Substitutions in a minibinder directed at a bacterial RNA polymerase sigma factor

The target was a bacterial RNA polymerase sigma factor, or possibly one domain of it. The site was largely helical, with hydrophobic patches bordered by charged residues and a loop.

Target sequence: MKIRSPEIQPEFIAALQRQDAKAFEKLFALYSGLVYSIAFSSLADRMLAEDILQEVFLKAYHALPRFTGTRLSPWLGRIAHNTCIDLLRQQKKSPTVVAKPIEELHLSATEQVPDELPDMMNALSATEKEVLVLKKIEGLSYAEISEITGLAEGTLRNLLVKVIRSLQGVAGEQRL

Starting minibinder, 64 residues: SIIKALLLYFKFLELQGYLSYNYEQYKKNGGSSFFLKMIKKIAKEKKKVNKELKKVIKELKEEE

The predicted pose of the binder on its target:
């Protein structure tokens, strides 16, 4: 599954810098998925990821008049990444409540998943989950992930190799 | 593979929460057409991911 970066037109950037409401809605439509993916991968908590999503777009709204870059995706991703770090620092592992009624209303996956899947997920650090998700699910380049996380591309490549090997060892994955 | 199942499982859980958020925003904003469009897009992707996840899980059970 890959994310395509939309072509960024100068008029769109200028409208965002003026904090135009329609432009901001378009920004949300284009990038809130990436922001939520970063938040959920880092926090593994639906309610916390929602808080991050709201905070990131509030921060972005106020920072847009001063935006001078050429790529919105890594810029928003960096805000999301840093906001997750700040939240984790403030929360200090406070218990989080998963929204049980939402799961009941939305019919969570009803077939039984192998028990290894939750265990494999729990074995990864927040950074490892984020990098795995951004690279393998969201299809970002190492350069884009480097801009988001602040980690060097070589570090990211080595991290992902170690993560994949670790997951294969935990799951016993050798076939297919 | 089990790793493919893991990636799909994680994406499914993510989309479930992302959909729930947009549904809450839809209700909070009086049935906004913007959030309705978001809900439809996310629900379509979630359905696609769930279908593929079910397929991969079935294949894994057959390997027992």
């Amino acid at each position: 599954m890959k994310i395509r970066s939309p072509e960024i037109q100068p008029e769109f950037i200028a409208a965002l810098q003026r904090q135009d409401a329609k432009a901001f809605e378009k920004l949300f439509a284009l990038y809130s998925g990436l922001v939520y993916s970063i938040a959920f991968s880092s926090l593994a908590d639906r309610m916390l990821a929602e808080d991050i999503l709201q905070e990131v777009f509030l921060k972005a709204y106020h920072a847009l008049p001063r935006f001078t870059g050429t790529r919105l995706s890594p810029w928003l991703g960096r805000i999301a990444h840093n906001t997750c770090i700040d939240l984790l620092r403030q929360q200090k592992k406070s218990p989080t409540v998963v929204a049980k009624p939402i799961e009941e209303l939305h019919l969570s996956a009803t077939e039984q998943v192998p028990d290894e899947l939750p265990d494999m997920m729990n074995a990864l650090s927040a950074t490892e989950k984020e990098v795995l998700v951004l690279k393998k699910i969201e299809g970002l380049s190492y350069a884009e992930i480097s801009e988001i996380t602040g980690l060097a591309e070589g570090t990211l490549r080595n991290l992902l190799v170690k993560v994949i090997r670790s997951l294969q060892g935990v799951a016993g994955e050798q076939r297919l | 593979s089990i790793i493919k199942a893991l990636l799909l499982y994680f994406k499914f859980l993510e989309l479930q929460g992302y959909l729930s958020y947009n549904y809450e925003q839809y209700k909070k904003n009086g049935g906004s057409s913007f959030f309705l469009k978001m809900i439809k897009k996310i629900a379509k992707e979630k359905k696609k991911v769930n279908k593929e996840l079910k397929k991969v899980i079935k294949e894994l059970k057959e390997e027992e």

Nothing was measured in an assay: all structures and effects on binding were model predictions. The binder's first helix made most of the contacts, supported by its second.

The first step, Ile2→Leu + Lys41→Phe, ranked worse than the start. Leu2 kept target Leu117 and Met120 but lost Pro114, Ala171 and Glu173. In the second helix, Phe41 gave up lysine's hydrogen bond to the target's Ala29 backbone. Either loss could have been responsible.

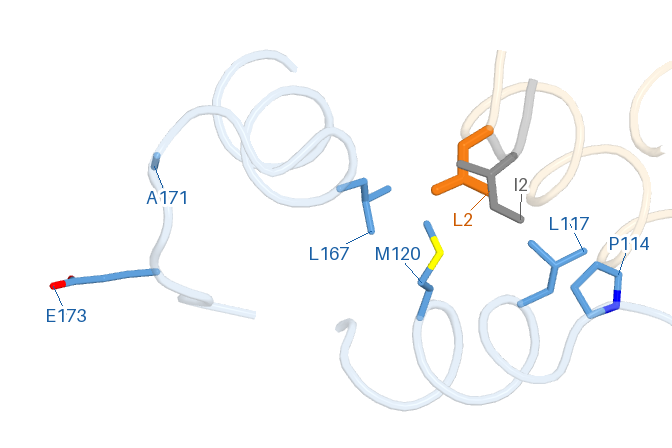
Ile2→Leu near target Pro114, Leu117, Met120 and Ala171, with the old side chain gray, the new one orange and target residues blue. These views use one predicted model apiece and draw its polar contacts as dashes; some don't hold up in repeat predictions, and the text doesn't count them.

Lys11→Pro + Leu19→Ser + Glu24→Ile underperformed severely in silico, and the binder could not be placed reliably. Lys11 had formed a salt bridge with target Glu138, Leu19 had lacked a stable partner, and Glu24 had faced target Glu50. Proline, which cannot donate a backbone hydrogen bond, may have disrupted the first helix.

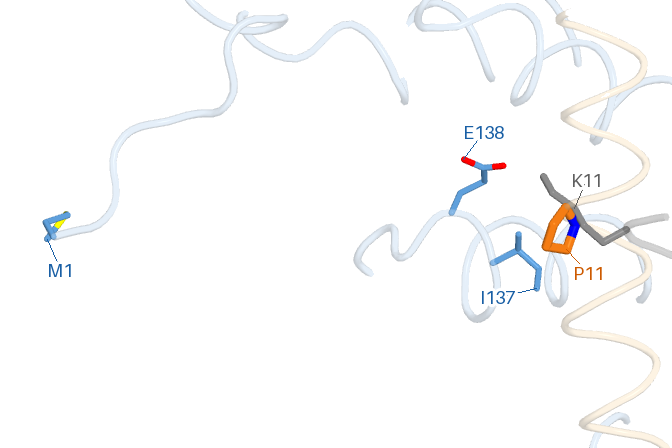
Lys11→Pro with target Met1, Ile137 and Glu138.

Ser1→Lys + Phe10→His + Lys54→Arg was predicted to be harmless, without improving on the start. His10 retained phenylalanine's contacts with target Phe40, Ser41, Met121 and Val133 and added Ile137, suggesting tolerance for a more polar ring. Position 54 exchanged target Glu111 for Ala109, while position 1 stayed uninvolved.

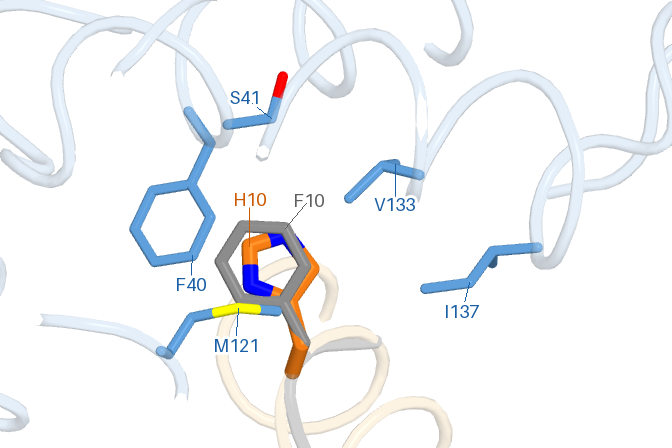
Phe10→His among target Phe40, Met121, Val133 and Ile137.

With Ile2→Ser + Leu13→Tyr, the modelled interface deteriorated. Tyr13 stayed against target Phe40 and gained a hydrogen bond to the Leu105 backbone, but the small, polar Ser2 only grazed target Leu117, Met120 and Ala171. The loss of isoleucine's hydrophobic packing may have outweighed the new bond.

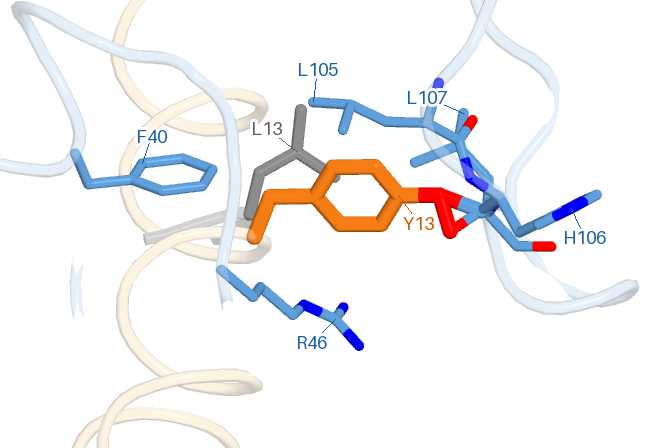
Leu13→Tyr beside target Phe40 and Leu105.

Lys41→Asn + Glu45→Pro ranked far worse and yielded no dependable binding geometry. The original residues had contacted target Ala29 and Met1, respectively. A proline-induced distortion of the second helix was a plausible cause.

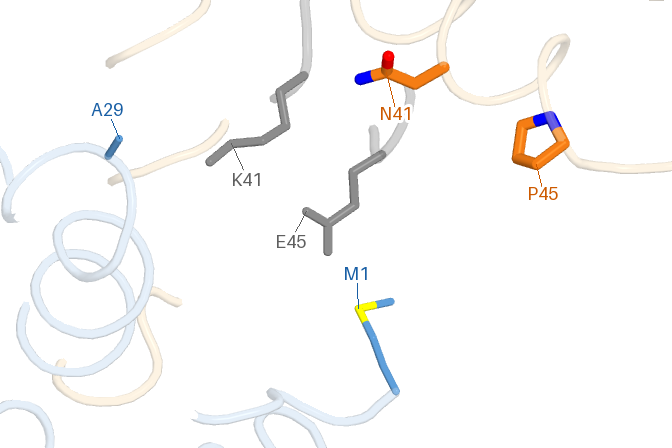
Lys41→Asn + Glu45→Pro laid onto the earlier pose, with target Met1 and Ala29.

Ile3→Pro + Leu6→Glu + Phe35→Ile was predicted to diminish binding sharply. Leu6 had nestled among target Leu117, Met120, Met121 and Leu167; glutamate kept only the first two and brought a like charge near Asp119. Pro3 traded target Ile164 and Gln168 for Leu167, and Ile35 lost target Phe28, so each substitution could have contributed.

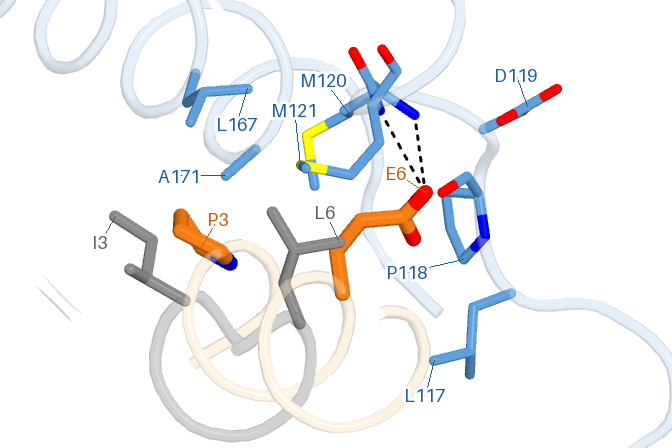
Leu6→Glu + Ile3→Pro near target Leu117, Asp119, Met120 and Leu167.

The ranking hardly moved with Phe10→Tyr + Tyr21→Phe, which was not retained. Tyr10 added hydrogen bonds to the backbone of target Phe40 and Ser41, while Phe21 preserved contacts with target Phe28, Glu50, Leu53 and Gln54. Neither hydroxyl appeared decisive, unless their effects cancelled.

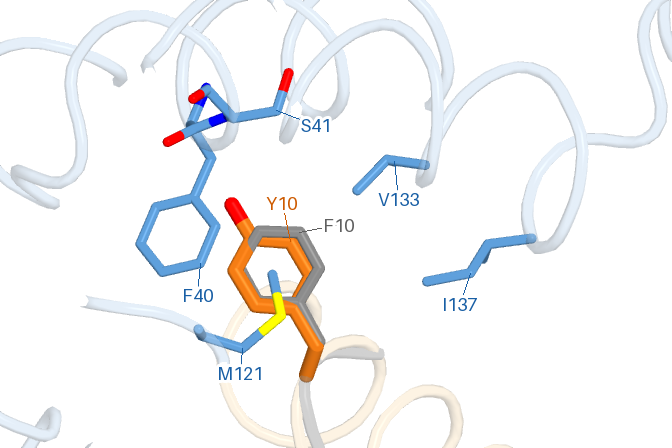
Phe10→Tyr with target Phe40, Ser41 and Met121.

Tyr9→Phe + Phe34→Trp + Ile57→Phe greatly underperformed the start in silico. Phe9 lost target Met121 and Trp34 lost target Glu25, whereas Phe57 spread beyond target Val113 across the surrounding loop. The binder shifted, perhaps to accommodate the larger rings.

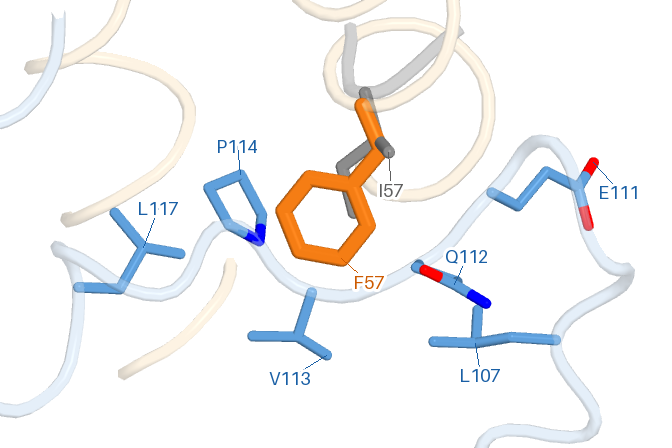
Ile57→Phe against target Leu107, Glu111, Val113 and Pro114.

The modelled interface deteriorated markedly with Leu13→Trp + Gln16→Tyr. Trp13 still met target Phe40, and Tyr16, like the glutamine, made only glancing contacts. The binder moved and its Glu14 lost target Phe40, suggesting that the added bulk fitted poorly.

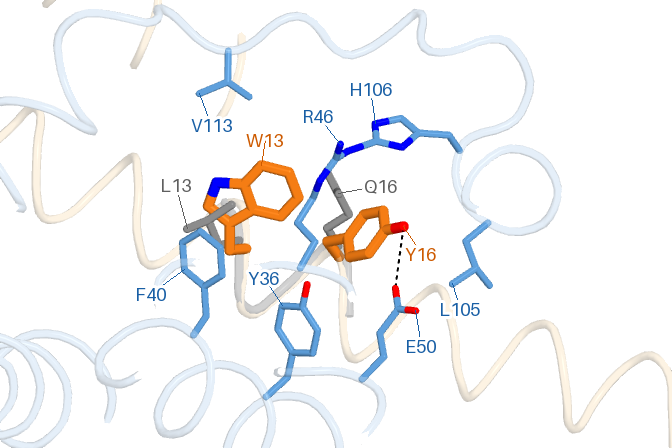
Leu13→Trp + Gln16→Tyr near target Tyr36, Phe40 and Glu50, with the old binder laid onto the new pose.

Leu6→Ala + Leu7→Asn + Phe12→Leu was predicted to be very harmful. Ala6 reached only target Met120, Asn7 kept target Leu132 and Ile137 but lost Lys136, and Leu12 no longer touched target Ala109. Reduced hydrophobic coverage along the first helix was the likely explanation.

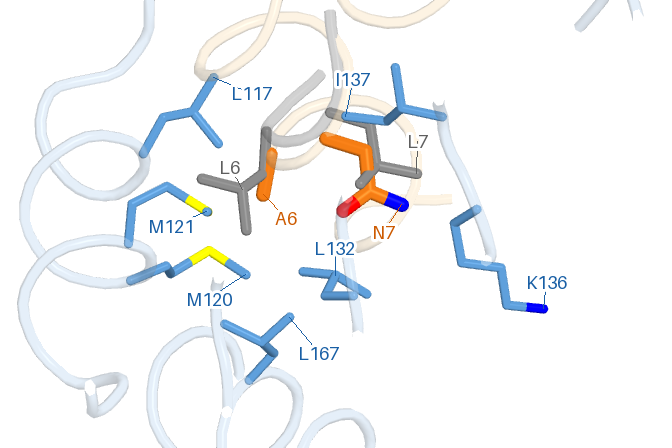
Leu6→Ala + Leu7→Asn with target Met120, Leu132, Lys136 and Ile137.

Phe10→Met + Tyr18→Phe outperformed the start in silico and became the best design so far. Met10 kept target Met121 and reached Lys129, leaving Phe40, Ser41 and Val133. Phe18 remained against target Ser32, Gly33 and Tyr36 without tyrosine's hydrogen bonds. Flexible methionine may have fitted better, or those bonds may not have repaid the cost of desolvating the hydroxyl; the two effects were not separated.

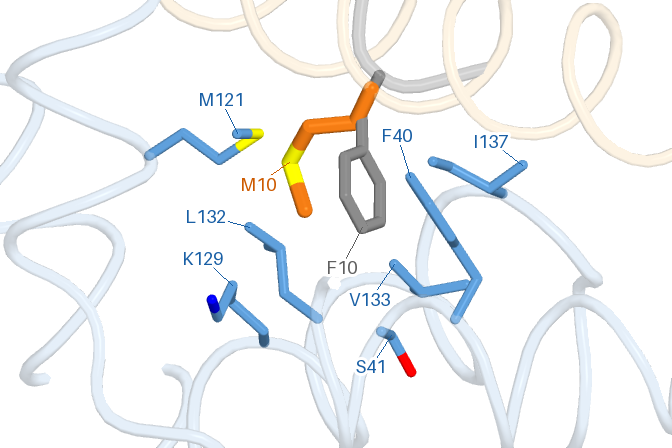
Phe10→Met among target Phe40, Met121, Lys129 and Val133.

On this new background, Ala5→Tyr + Tyr9→Phe + Phe18→Tyr ranked far worse. Tyr18 recovered its hydrogen bonds and Phe9 added target Pro114 and Glu116, but Tyr5 lost alanine's contact with target Leu117. Binder Ile2 also disengaged from target Leu117 and Met120, suggesting that the start of the helix was unseated.

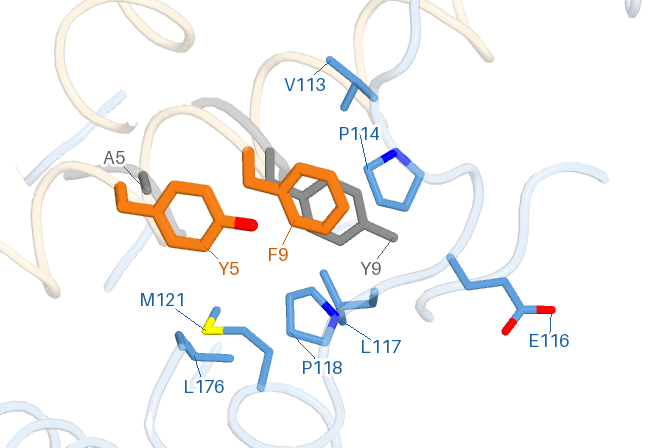
Tyr9→Phe + Ala5→Tyr near target Val113, Leu117 and Pro118.

Leu7→Met + Gln16→Leu was predicted to diminish binding. Met7 kept target Leu132, Lys136 and Ile137, and Leu16 replaced a marginal contact with target Ser108 with packing against Leu107. These contacts did not explain the decline.

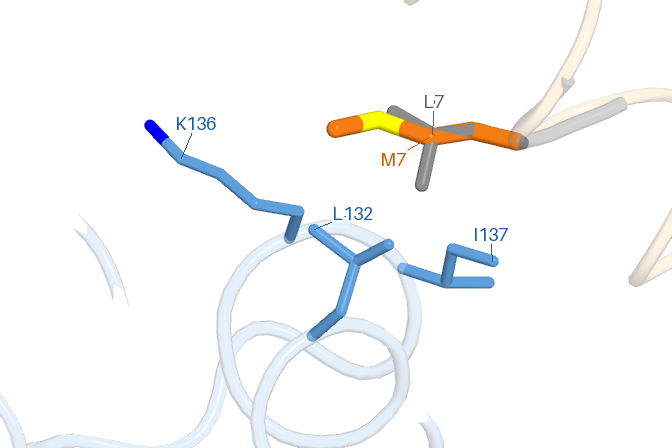
Leu7→Met beside target Leu132, Lys136 and Ile137.

Ala5→Asp + Glu14→Asp underperformed the best design so far in silico. The charged Asp5 scarcely reached target Leu117, which binder Ile2 also lost. Asp14 preserved the hydrogen bond to target Ser37 but, probably being too short, lost Phe40 while remaining near the like-charged Glu138.

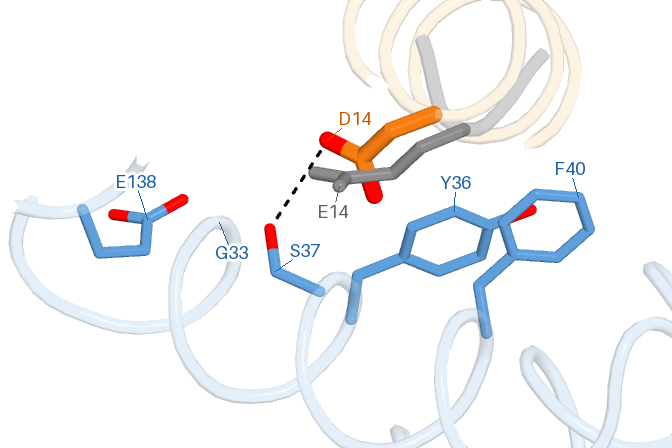
Glu14→Asp with target Tyr36, Ser37, Phe40 and Glu138.

A large drop in rank followed Ile3→Trp + Ser20→Trp. Ile3 had rested against target Ile164, Leu167 and Gln168, whereas tryptophan merely brushed Lys136 and Leu167, perhaps because it was too large. Trp20 replaced serine's hydrogen bond to target Arg46 with packing against Arg46 and Leu105.

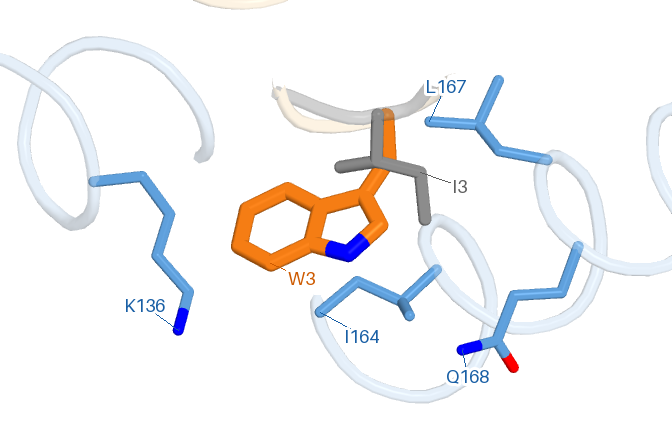
Ile3→Trp near target Lys136, Ile164, Leu167 and Gln168.

Glu24→Lys + Lys41→Arg + Glu45→Gln was predicted to boost binding, and all three substitutions were carried forward. Lys24 turned a like-charge pairing with target Glu50 into a salt bridge. Arg41 kept the hydrogen bond to the target's Ala29 backbone, and Gln45 gained contact with target Met1. The charge reversal offered the clearest rationale, although it was not tested alone.

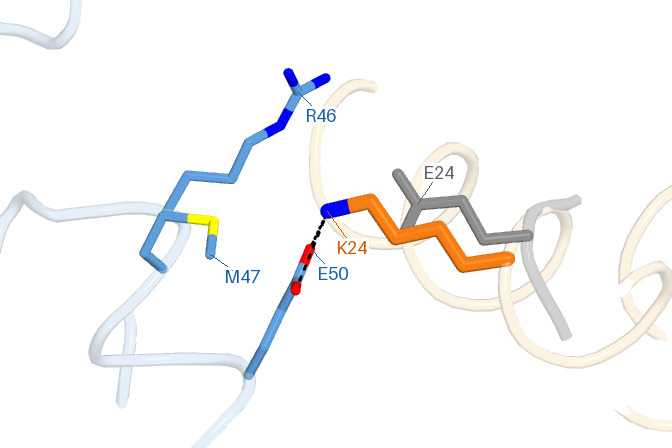
Glu24→Lys with target Arg46, Met47 and Glu50.

Against that design, Phe34→His + Asn50→Phe ranked worse. His34 kept target Glu25 but lost Phe28 and Ala29, consistent with a polar ring suiting this hydrophobic patch less well. Phe50, like asparagine, only skimmed target Ala109.

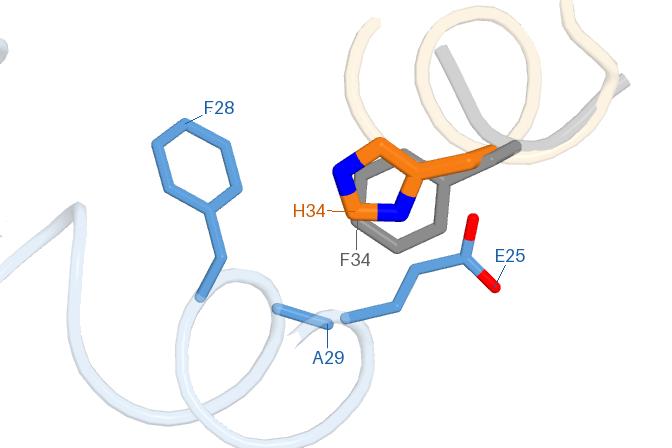
Phe34→His beside target Glu25, Phe28 and Ala29.

The best design overall carried Phe10→Met + Tyr18→Phe + Glu24→Lys + Lys41→Arg + Glu45→Gln. It ranked far better than the start, and its interface was predicted with confidence.

Final sequence: SIIKALLLYMKFLELQGFLSYNYKQYKKNGGSSFFLKMIKRIAKQKKKVNKELKKVIKELKEEE

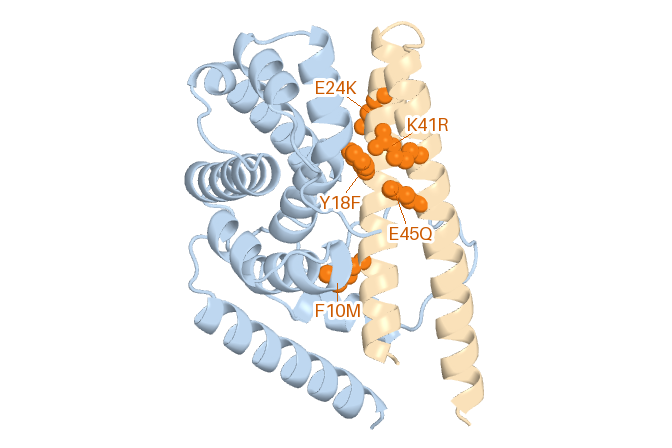
The final complex, with the target pale blue, the binder pale orange and side chains that differ from the start as orange spheres.

The predictions, all drawn from combined substitutions, favored an aliphatic face on the binder's first helix: Ile2, Ile3, a small Ala5 and Leu6 against the target patch around Leu117, Met120 and Leu167, with Leu7 on target Leu132 and Ile137, Met10 on target Met121, and Leu13 on target Phe40. Aromatic side chains suited binder position 9 near target Val113, position 18 near target Tyr36, position 21 near target Leu53, and positions 34 and 35 near target Phe28. The favored polar pairs, binder residue first, were Lys11 with Glu138, Glu14 with Ser37, Lys24 with Glu50, and Arg41 with the Ala29 backbone. The predictions disfavored designs with proline in either helix, smaller or polar replacements for the hydrophobic anchors, acidic residues at positions 5 and 6, or large rings at positions 3, 5 and 13.